# Mutational analysis of a minibinder against a TfoX N-terminal domain protein

A surface that mixes aromatic rings and methionines with charged side chains poses a double problem: a binder must cover the nonpolar groups without stranding the charges away from water or a partner. The site examined here, on the TfoX N-terminal domain-containing protein from Aurantimonas, was of this kind.

Target sequence: MDEDFLRELFASVPGFRIRRMFGEQGIYAGDRILALVVDGELYLKSDTETDAIYEAEGLRNWHYARTGRSPVRMPYYRMPDAAFDDPDEAERWIALADGASRRAARTKGAAKPKGEPKRPRWGTQTPKA

Starting design, a 63-residue helical minibinder: MTEKELLKAMVVLTVMHLDGNFSEKDYRSLKRKIREFEKETDDKASKKVAKELEKALDKLEKR

Modelled complex:
């Protein structure tokens, strides 16, 4: 997804940055992940406090299919399409994701210092074969 | 698994790790699949990708 578009969409987020993840995009507030772009779709971080809000709107959960096992439901939901053209709606939904991100950071902060590994840089364009 | 599926699995596992949900079993399962892909693919570029993915996965485990 276009990085200038994402920067404008997430303008309300202090310390906004994008980091690449194996050809996809991770969206951060400082060192906290709050969103992802996977297969060109924007997903917002959620947790047990916000899951029902996304589900009430019929927004799709990000799940990962595994061979011979139940899909893994990731704590991320699609951003509503209407929010892409409405800055006030975008800010509201992003605030839910920021809240979930902050709650997750408080739980992890009790465990150990931030020592995130050097992220692999998958800069090669996979579809350019 | 295809190269694209392995890359997606790496994204999932990285996010699980960031969220504190990473397990030893998930790491070992994906590592096995990367190694199987490397052995089964004929493409030298794909073999190089598989080796880089295994390195990346090892770094995630050590975090």

All structures and binding outcomes were predictions from modelled interfaces, not measurements. Each variant was made from the best design so far, called the parent, and compared with it.

## 1. Thr14Leu and Val15Tyr

Swapped into the starting design, Thr14Leu and Val15Tyr severely impaired predicted binding. On binder helix 1, Thr14 had rested against target Met21, and Val15 against target Leu36, Trp62, Met74 and Tyr76. The variant could not be placed reliably, perhaps because the larger side chains lacked room, and it was dropped.

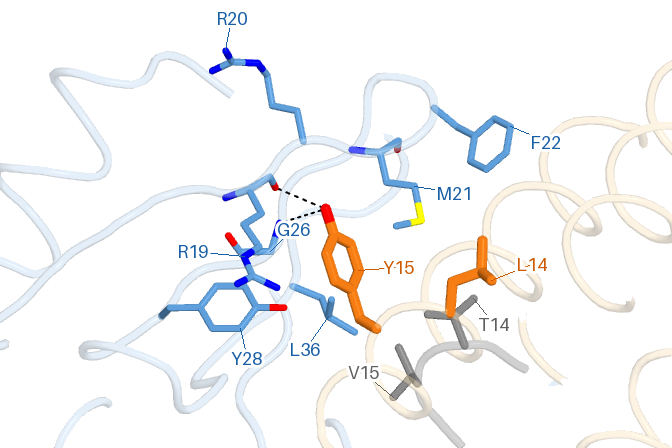
Val15Tyr and Thr14Leu, with old side chains in gray, new ones in orange and target residues, including Met21, Phe22 and Leu36, in blue. Here and below, any dashes link polar atoms that lie close in one sampled model; the text counts only contacts that most of the models share.

## 2. Leu18Glu and Ser29Asp

With Leu18Glu and Ser29Asp, affinity was expected to increase. On helix 1, Glu18 kept the leucine's contact with target Ile33 and its backbone hydrogen bond to target Lys108, and also reached target Tyr28. On helix 2, Ser29 had lacked a steady partner, whereas Asp29 formed a salt bridge with target Arg69. Either addition could have helped, and this variant became the parent.

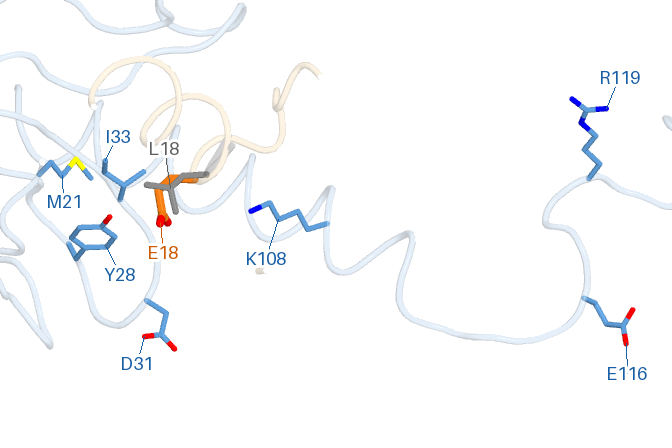
Leu18Glu with target Tyr28, Ile33 and Lys108.

## 3. Val15Leu and His17Tyr

The computed change in binding for Val15Leu and His17Tyr was a large decrease. Binder Val15 had sat among nonpolar target side chains, while His17 only grazed target Lys108. No dependable binding mode emerged, and the parent was kept. Together with variant 1, this suggested limited space at position 15, although neither mutation there was tested alone.

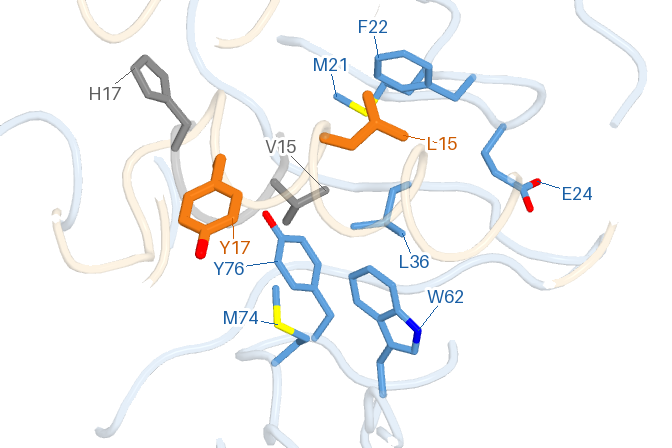
Val15Leu and His17Tyr laid onto the parent's pose, with target Leu36, Trp62, Met74 and Tyr76.

## 4. Met16Gln and Asp19Asn

With Met16Gln and Asp19Asn, the design ranked below the parent in predicted binding. On helix 1, Gln16 retained the methionine's contact with target Met74 but lost target Val72. Asp19 had made a salt bridge with target Lys45 and a hydrogen bond to target Tyr76; neutral Asn19 only hydrogen-bonded to Lys45. The bridge from binder Asp29 to target Arg69 also disappeared. Weaker charge pairing plausibly contributed, and neither mutation was retained.

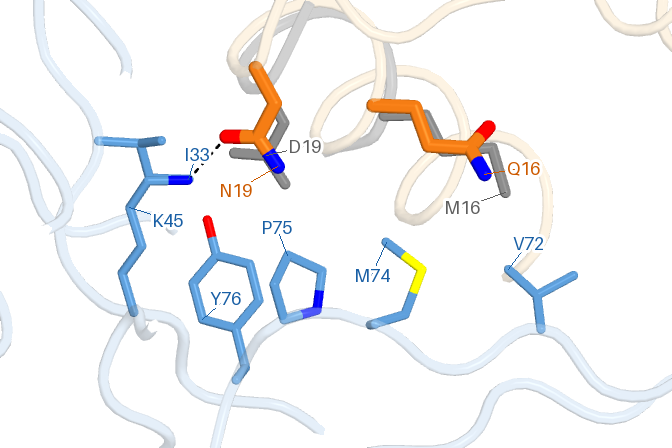
Asp19Asn and Met16Gln with target Lys45, Val72, Met74 and Tyr76.

## 5. Ala9Trp, Met10Val and Thr14Val

Following Ala9Trp, Met10Val and Thr14Val, the modelled complex showed greatly impaired binding. The original helix 1 residues had touched target Tyr64, Phe22 and Met21, respectively. The variant had no well-defined placement and was discarded. Tryptophan's bulk or valine's modest helix propensity may have been responsible.

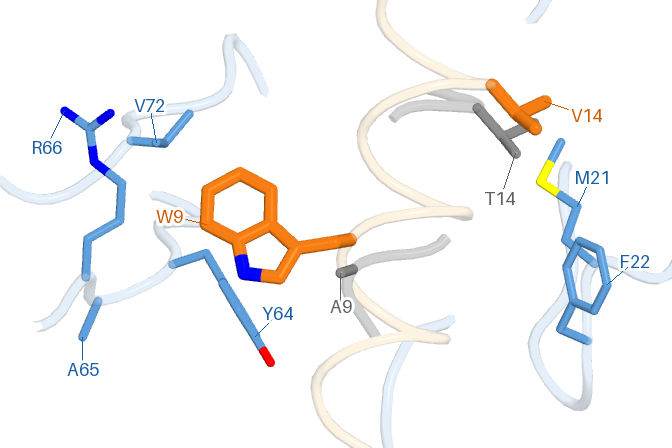
Ala9Trp and Thr14Val with target Met21, Phe22 and Tyr64.

## 6. Thr14Gly, Asp19Gly and Arg63Pro

With Thr14Gly, Asp19Gly and Arg63Pro, predicted affinity fell sharply. The glycines removed side chains that had engaged target Met21, Lys45 and Tyr76, and may have loosened helix 1. The binder's terminal Arg63 had lain near target Arg19, but any relief of that repulsion was evidently insufficient. The docking was uncertain, and the parent stood.

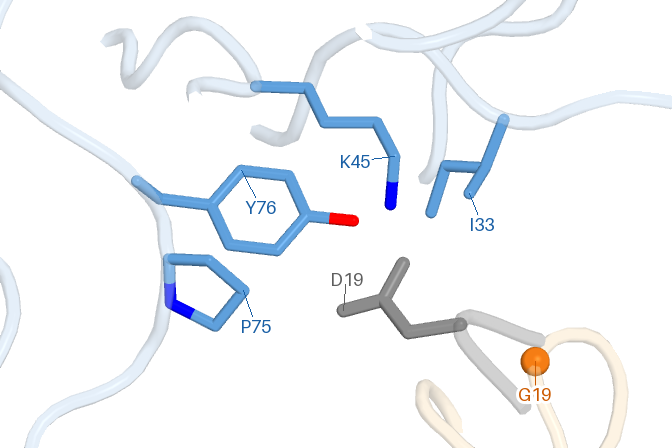
Asp19Gly laid onto the parent's pose, with target Ile33, Lys45 and Tyr76.

## 7. Met16Phe and Asp19Phe

Introduced into the parent, Met16Phe and Asp19Phe strongly impaired computed binding. Rigid rings replaced a flexible methionine against target Val72 and Met74 and a carboxylate paired with target Lys45. No reliable complex resulted, possibly through crowding or loss of the lysine's partner, and the pair was rejected.

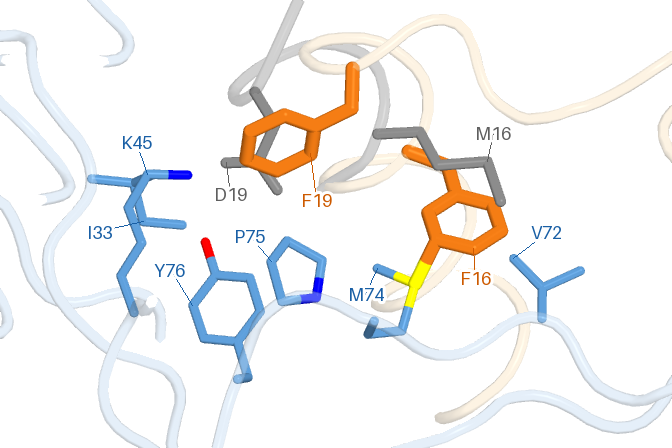
Asp19Phe and Met16Phe with target Lys45, Val72, Met74 and Tyr76.

## 8. Lys8Leu and Glu24Gln

Given Lys8Leu and Glu24Gln in the binder, affinity was predicted to increase. On helix 1, Lys8 had formed salt bridges with target Glu24 and Asp39 and touched target Val38; Leu8 instead lay against target Tyr64. Binder position 24, on helix 2, had no persistent contact before or after, while binder Glu18 gained a hydrogen bond to target Tyr28. Nonpolar packing may have outweighed the salt bridges, which carry a desolvation cost. Both mutations passed into the new parent.

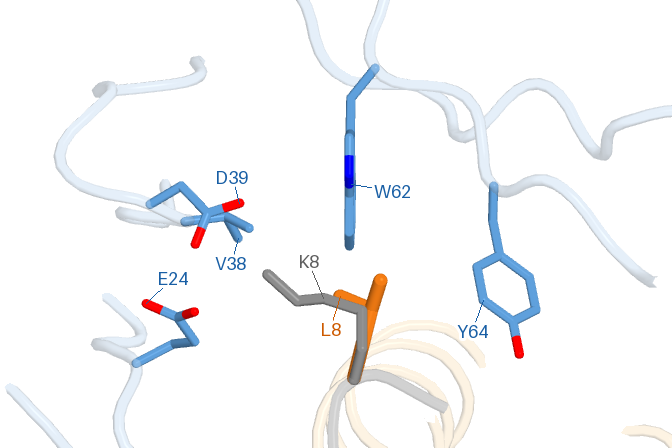
Lys8Leu with target Glu24, Val38, Asp39 and Tyr64.

## 9. Leu8Phe and Thr14Ile

The predicted effect of Leu8Phe and Thr14Ile was a large decrease in binding. Phe8 extended beyond target Tyr64 to Val38 and Trp62, and Ile14 beyond target Met21 to Phe22 and Trp122. Binder Glu18 also regained a backbone hydrogen bond to target Lys108. These added contacts did not explain the loss, and the parent was unchanged.

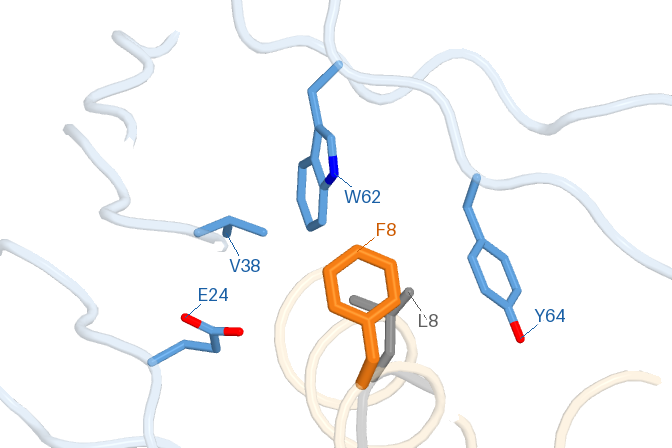
Leu8Phe with target Val38, Trp62 and Tyr64.

## 10. Met16Arg and Asp19Gln

With Met16Arg and Asp19Gln, the design ranked far below the parent as a predicted binder. Arginine brought a charge to a position that had faced target Val72 and Met74, and glutamine removed the charge complementing target Lys45. Either mismatch might explain why no trustworthy arrangement was found. The variant was set aside.

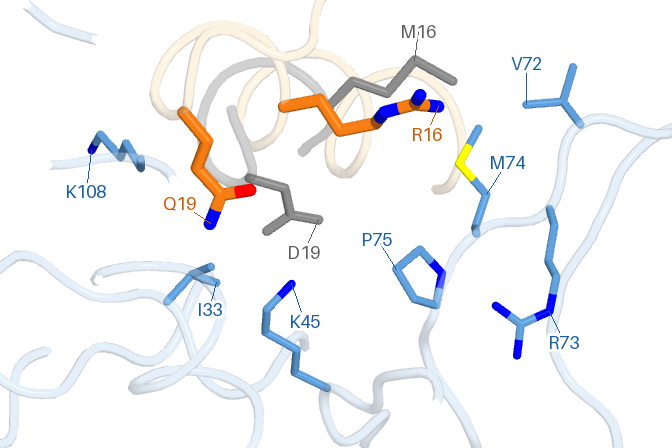
Asp19Gln and Met16Arg with target Lys45, Val72 and Met74.

## 11. Leu7Arg, Val11Ala and Asp19Ser

Following Leu7Arg, Val11Ala and Asp19Ser, modelled binding was much weaker. Binder Leu7 and Val11 had both covered target Phe22, with Val11 also meeting target Met21 and Glu24. The mutations probably eroded this packing while removing the salt bridge to target Lys45. The variant's position remained unresolved, and it was not kept.

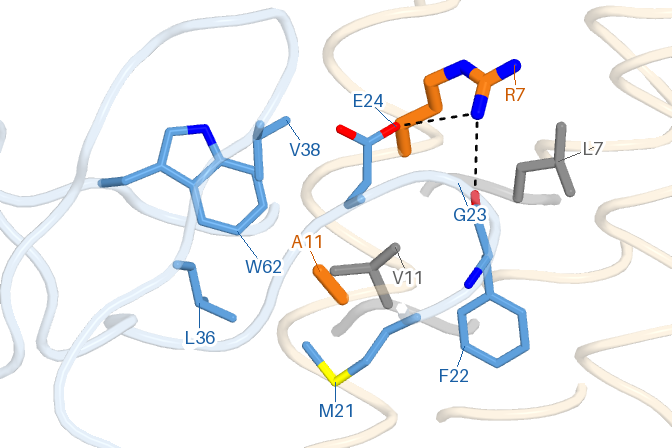
Val11Ala and Leu7Arg with target Met21, Phe22 and Glu24.

## 12. Met10Ser and Val11Tyr

With Met10Ser and Val11Tyr, computed affinity dropped steeply. Ser10 still touched target Phe22. Tyr11 kept the valine's partners, added target Val38 and Trp62, and hydrogen-bonded to the backbone of target Gln25 and Val37. However, binder Val15 lost target Trp62, and binder Glu18 lost its hydrogen bond to target Tyr28. The tyrosine may have disturbed the seating of the helix, or serine may have covered Phe22 poorly. The parent was retained.

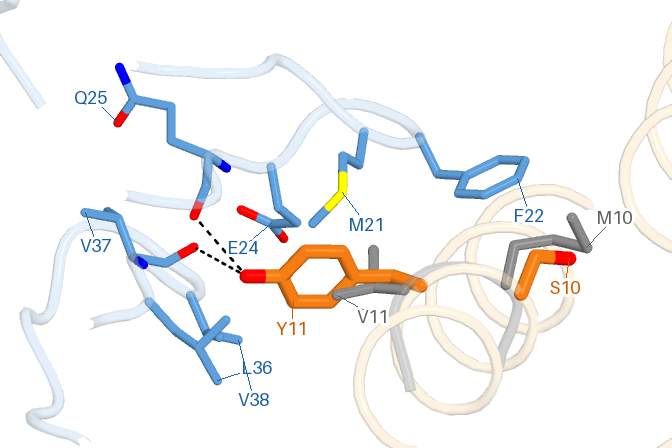
Val11Tyr and Met10Ser with target Phe22, Gln25, Val37 and Val38.

## 13. Ala9Gly, Asp26Phe and Lys33Asp

Placed in the parent, Ala9Gly, Asp26Phe and Lys33Asp boosted predicted binding. Gly9, like the alanine, only brushed target Tyr64. On helix 2, Phe26 exchanged the aspartate's salt bridges with target Arg66 and Arg69 for packing against target Tyr64 and Val72. Asp33 paired with Arg69, whereas Lys33 had had no steady partner.

Elsewhere, binder Met1 met target Arg66, binder Lys4 bridged to target Glu24, and binder Glu5 made a backbone hydrogen bond to target Tyr64. Helix 2 plausibly benefited from adding nonpolar contact while still pairing with Arg69, although no mutation was isolated. This variant became the parent.

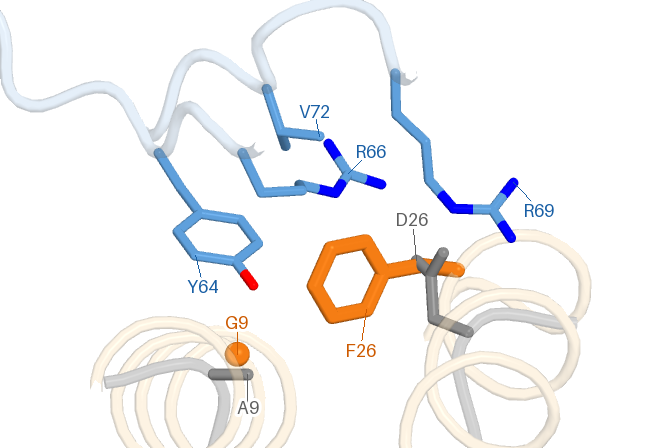
Asp26Phe and Ala9Gly with target Tyr64, Arg66, Arg69 and Val72.

## 14. Val12Tyr and Thr14Phe

With Val12Tyr and Thr14Phe, affinity was expected to decrease greatly. On helix 1, Tyr12 kept the valine's contacts with target Trp62, Tyr64 and Met74 and added target Val72 and Arg73, hydrogen-bonding to the latter's backbone. Phe14 stayed on target Met21. The binder shifted, however, separating its Lys4 and Leu8 from target Glu24 and its Leu7 from target Phe22. The rings seemed to fit only by displacing the helix, and both were dropped.

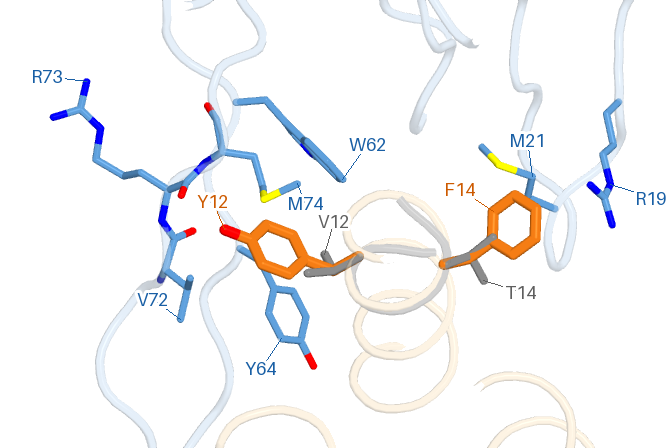
Val12Tyr and Thr14Phe with target Met21, Trp62, Tyr64, Arg73 and Met74.

## 15. Leu7Trp and Thr14Met

For Leu7Trp and Thr14Met, the computed result was a large loss of binding. Binder Leu7 and Thr14 had lain against target Phe22 and Met21, respectively. Larger replacements may have crowded this region, but no credible geometry was available to confirm it. The parent stood.

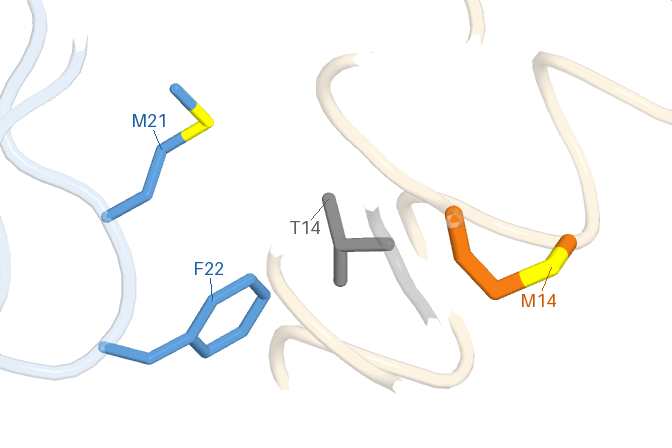
Thr14Met with target Met21 and Phe22.

## 16. Val12Trp and Ala56Ile

Following Val12Trp and Ala56Ile, the complex showed far poorer predicted binding. Binder Val12 had nestled among target Trp62, Tyr64 and Met74, while Ala56 on helix 3 met target Phe22. The variant could not be docked with confidence and was discarded. As in variant 14, excess bulk was a plausible cause.

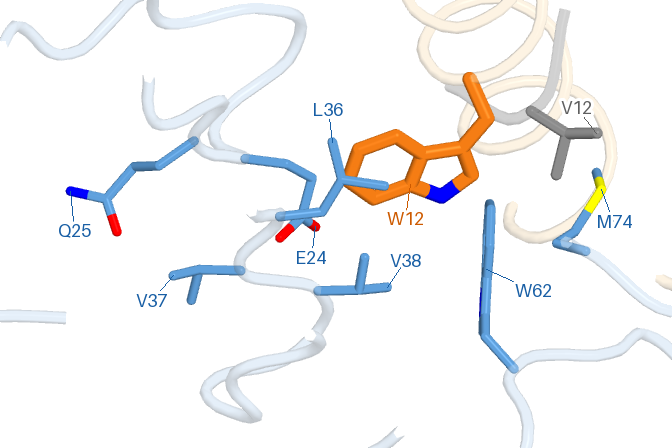
Val12Trp with target Leu36, Val38, Trp62 and Met74.

## 17. Val11Tyr and Leu53Thr

With Val11Tyr and Leu53Thr, the design ranked far below the parent in modelled binding. Binder Val11 had contacted target Met21, Phe22, Glu24 and Trp62, and Leu53 on helix 3 had also met Phe22. No settled binding mode appeared, and the parent was kept. The tyrosine shared with variant 12 was suspect, although polar Thr53 could also have contributed.

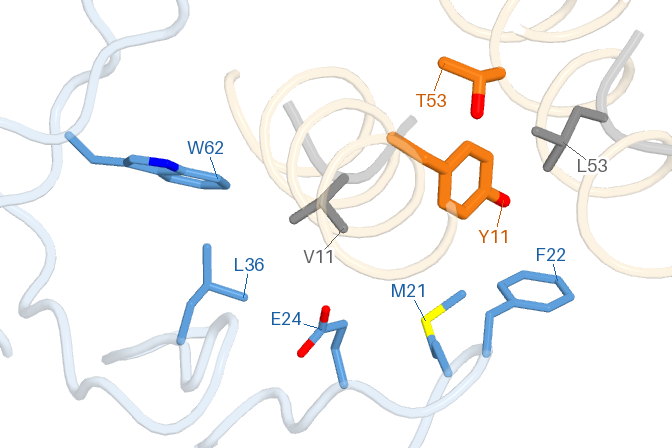
Val11Tyr and Leu53Thr with target Met21, Phe22, Glu24 and Trp62.

## Final design and interface preferences

Variant 13 was the best design overall, with a confidently modelled interface and far better predicted binding than the start. It carried Lys8Leu, Ala9Gly, Leu18Glu, Glu24Gln, Asp26Phe, Ser29Asp and Lys33Asp.

Final sequence: MTEKELLLGMVVLTVMHEDGNFSQKFYRDLKRDIREFEKETDDKASKKVAKELEKALDKLEKR

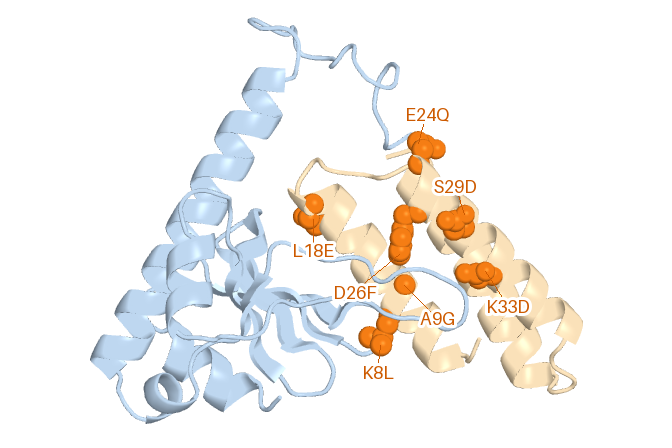
The final complex, with the target in pale blue, the binder in pale orange and side chains that differ from the start as orange spheres.

The predictions favored an interface carried by helix 1, with compact Val11, Val12, Thr14 and Val15 against the target's methionines and aromatic rings. Nonpolar binder Leu7, Met10, Leu53 and Ala56 surrounded target Phe22, and flexible Met16 met target Met74. Binder Asp19 supplied a carboxylate for target Lys45 and Tyr76, and every variant that replaced it fared worse.

Predicted gains came around this core, in variants that placed Leu8 and Phe26 against target Tyr64, Glu18 beside target Tyr28, and Asp29 and Asp33 opposite target Arg69. Because mutations always came in groups, these individual preferences remained inferences. On that evidence, the predictions favored keeping the acid at position 19 and the threonine at 14, and avoiding larger side chains at 11, 12 and 15, even where they added contacts.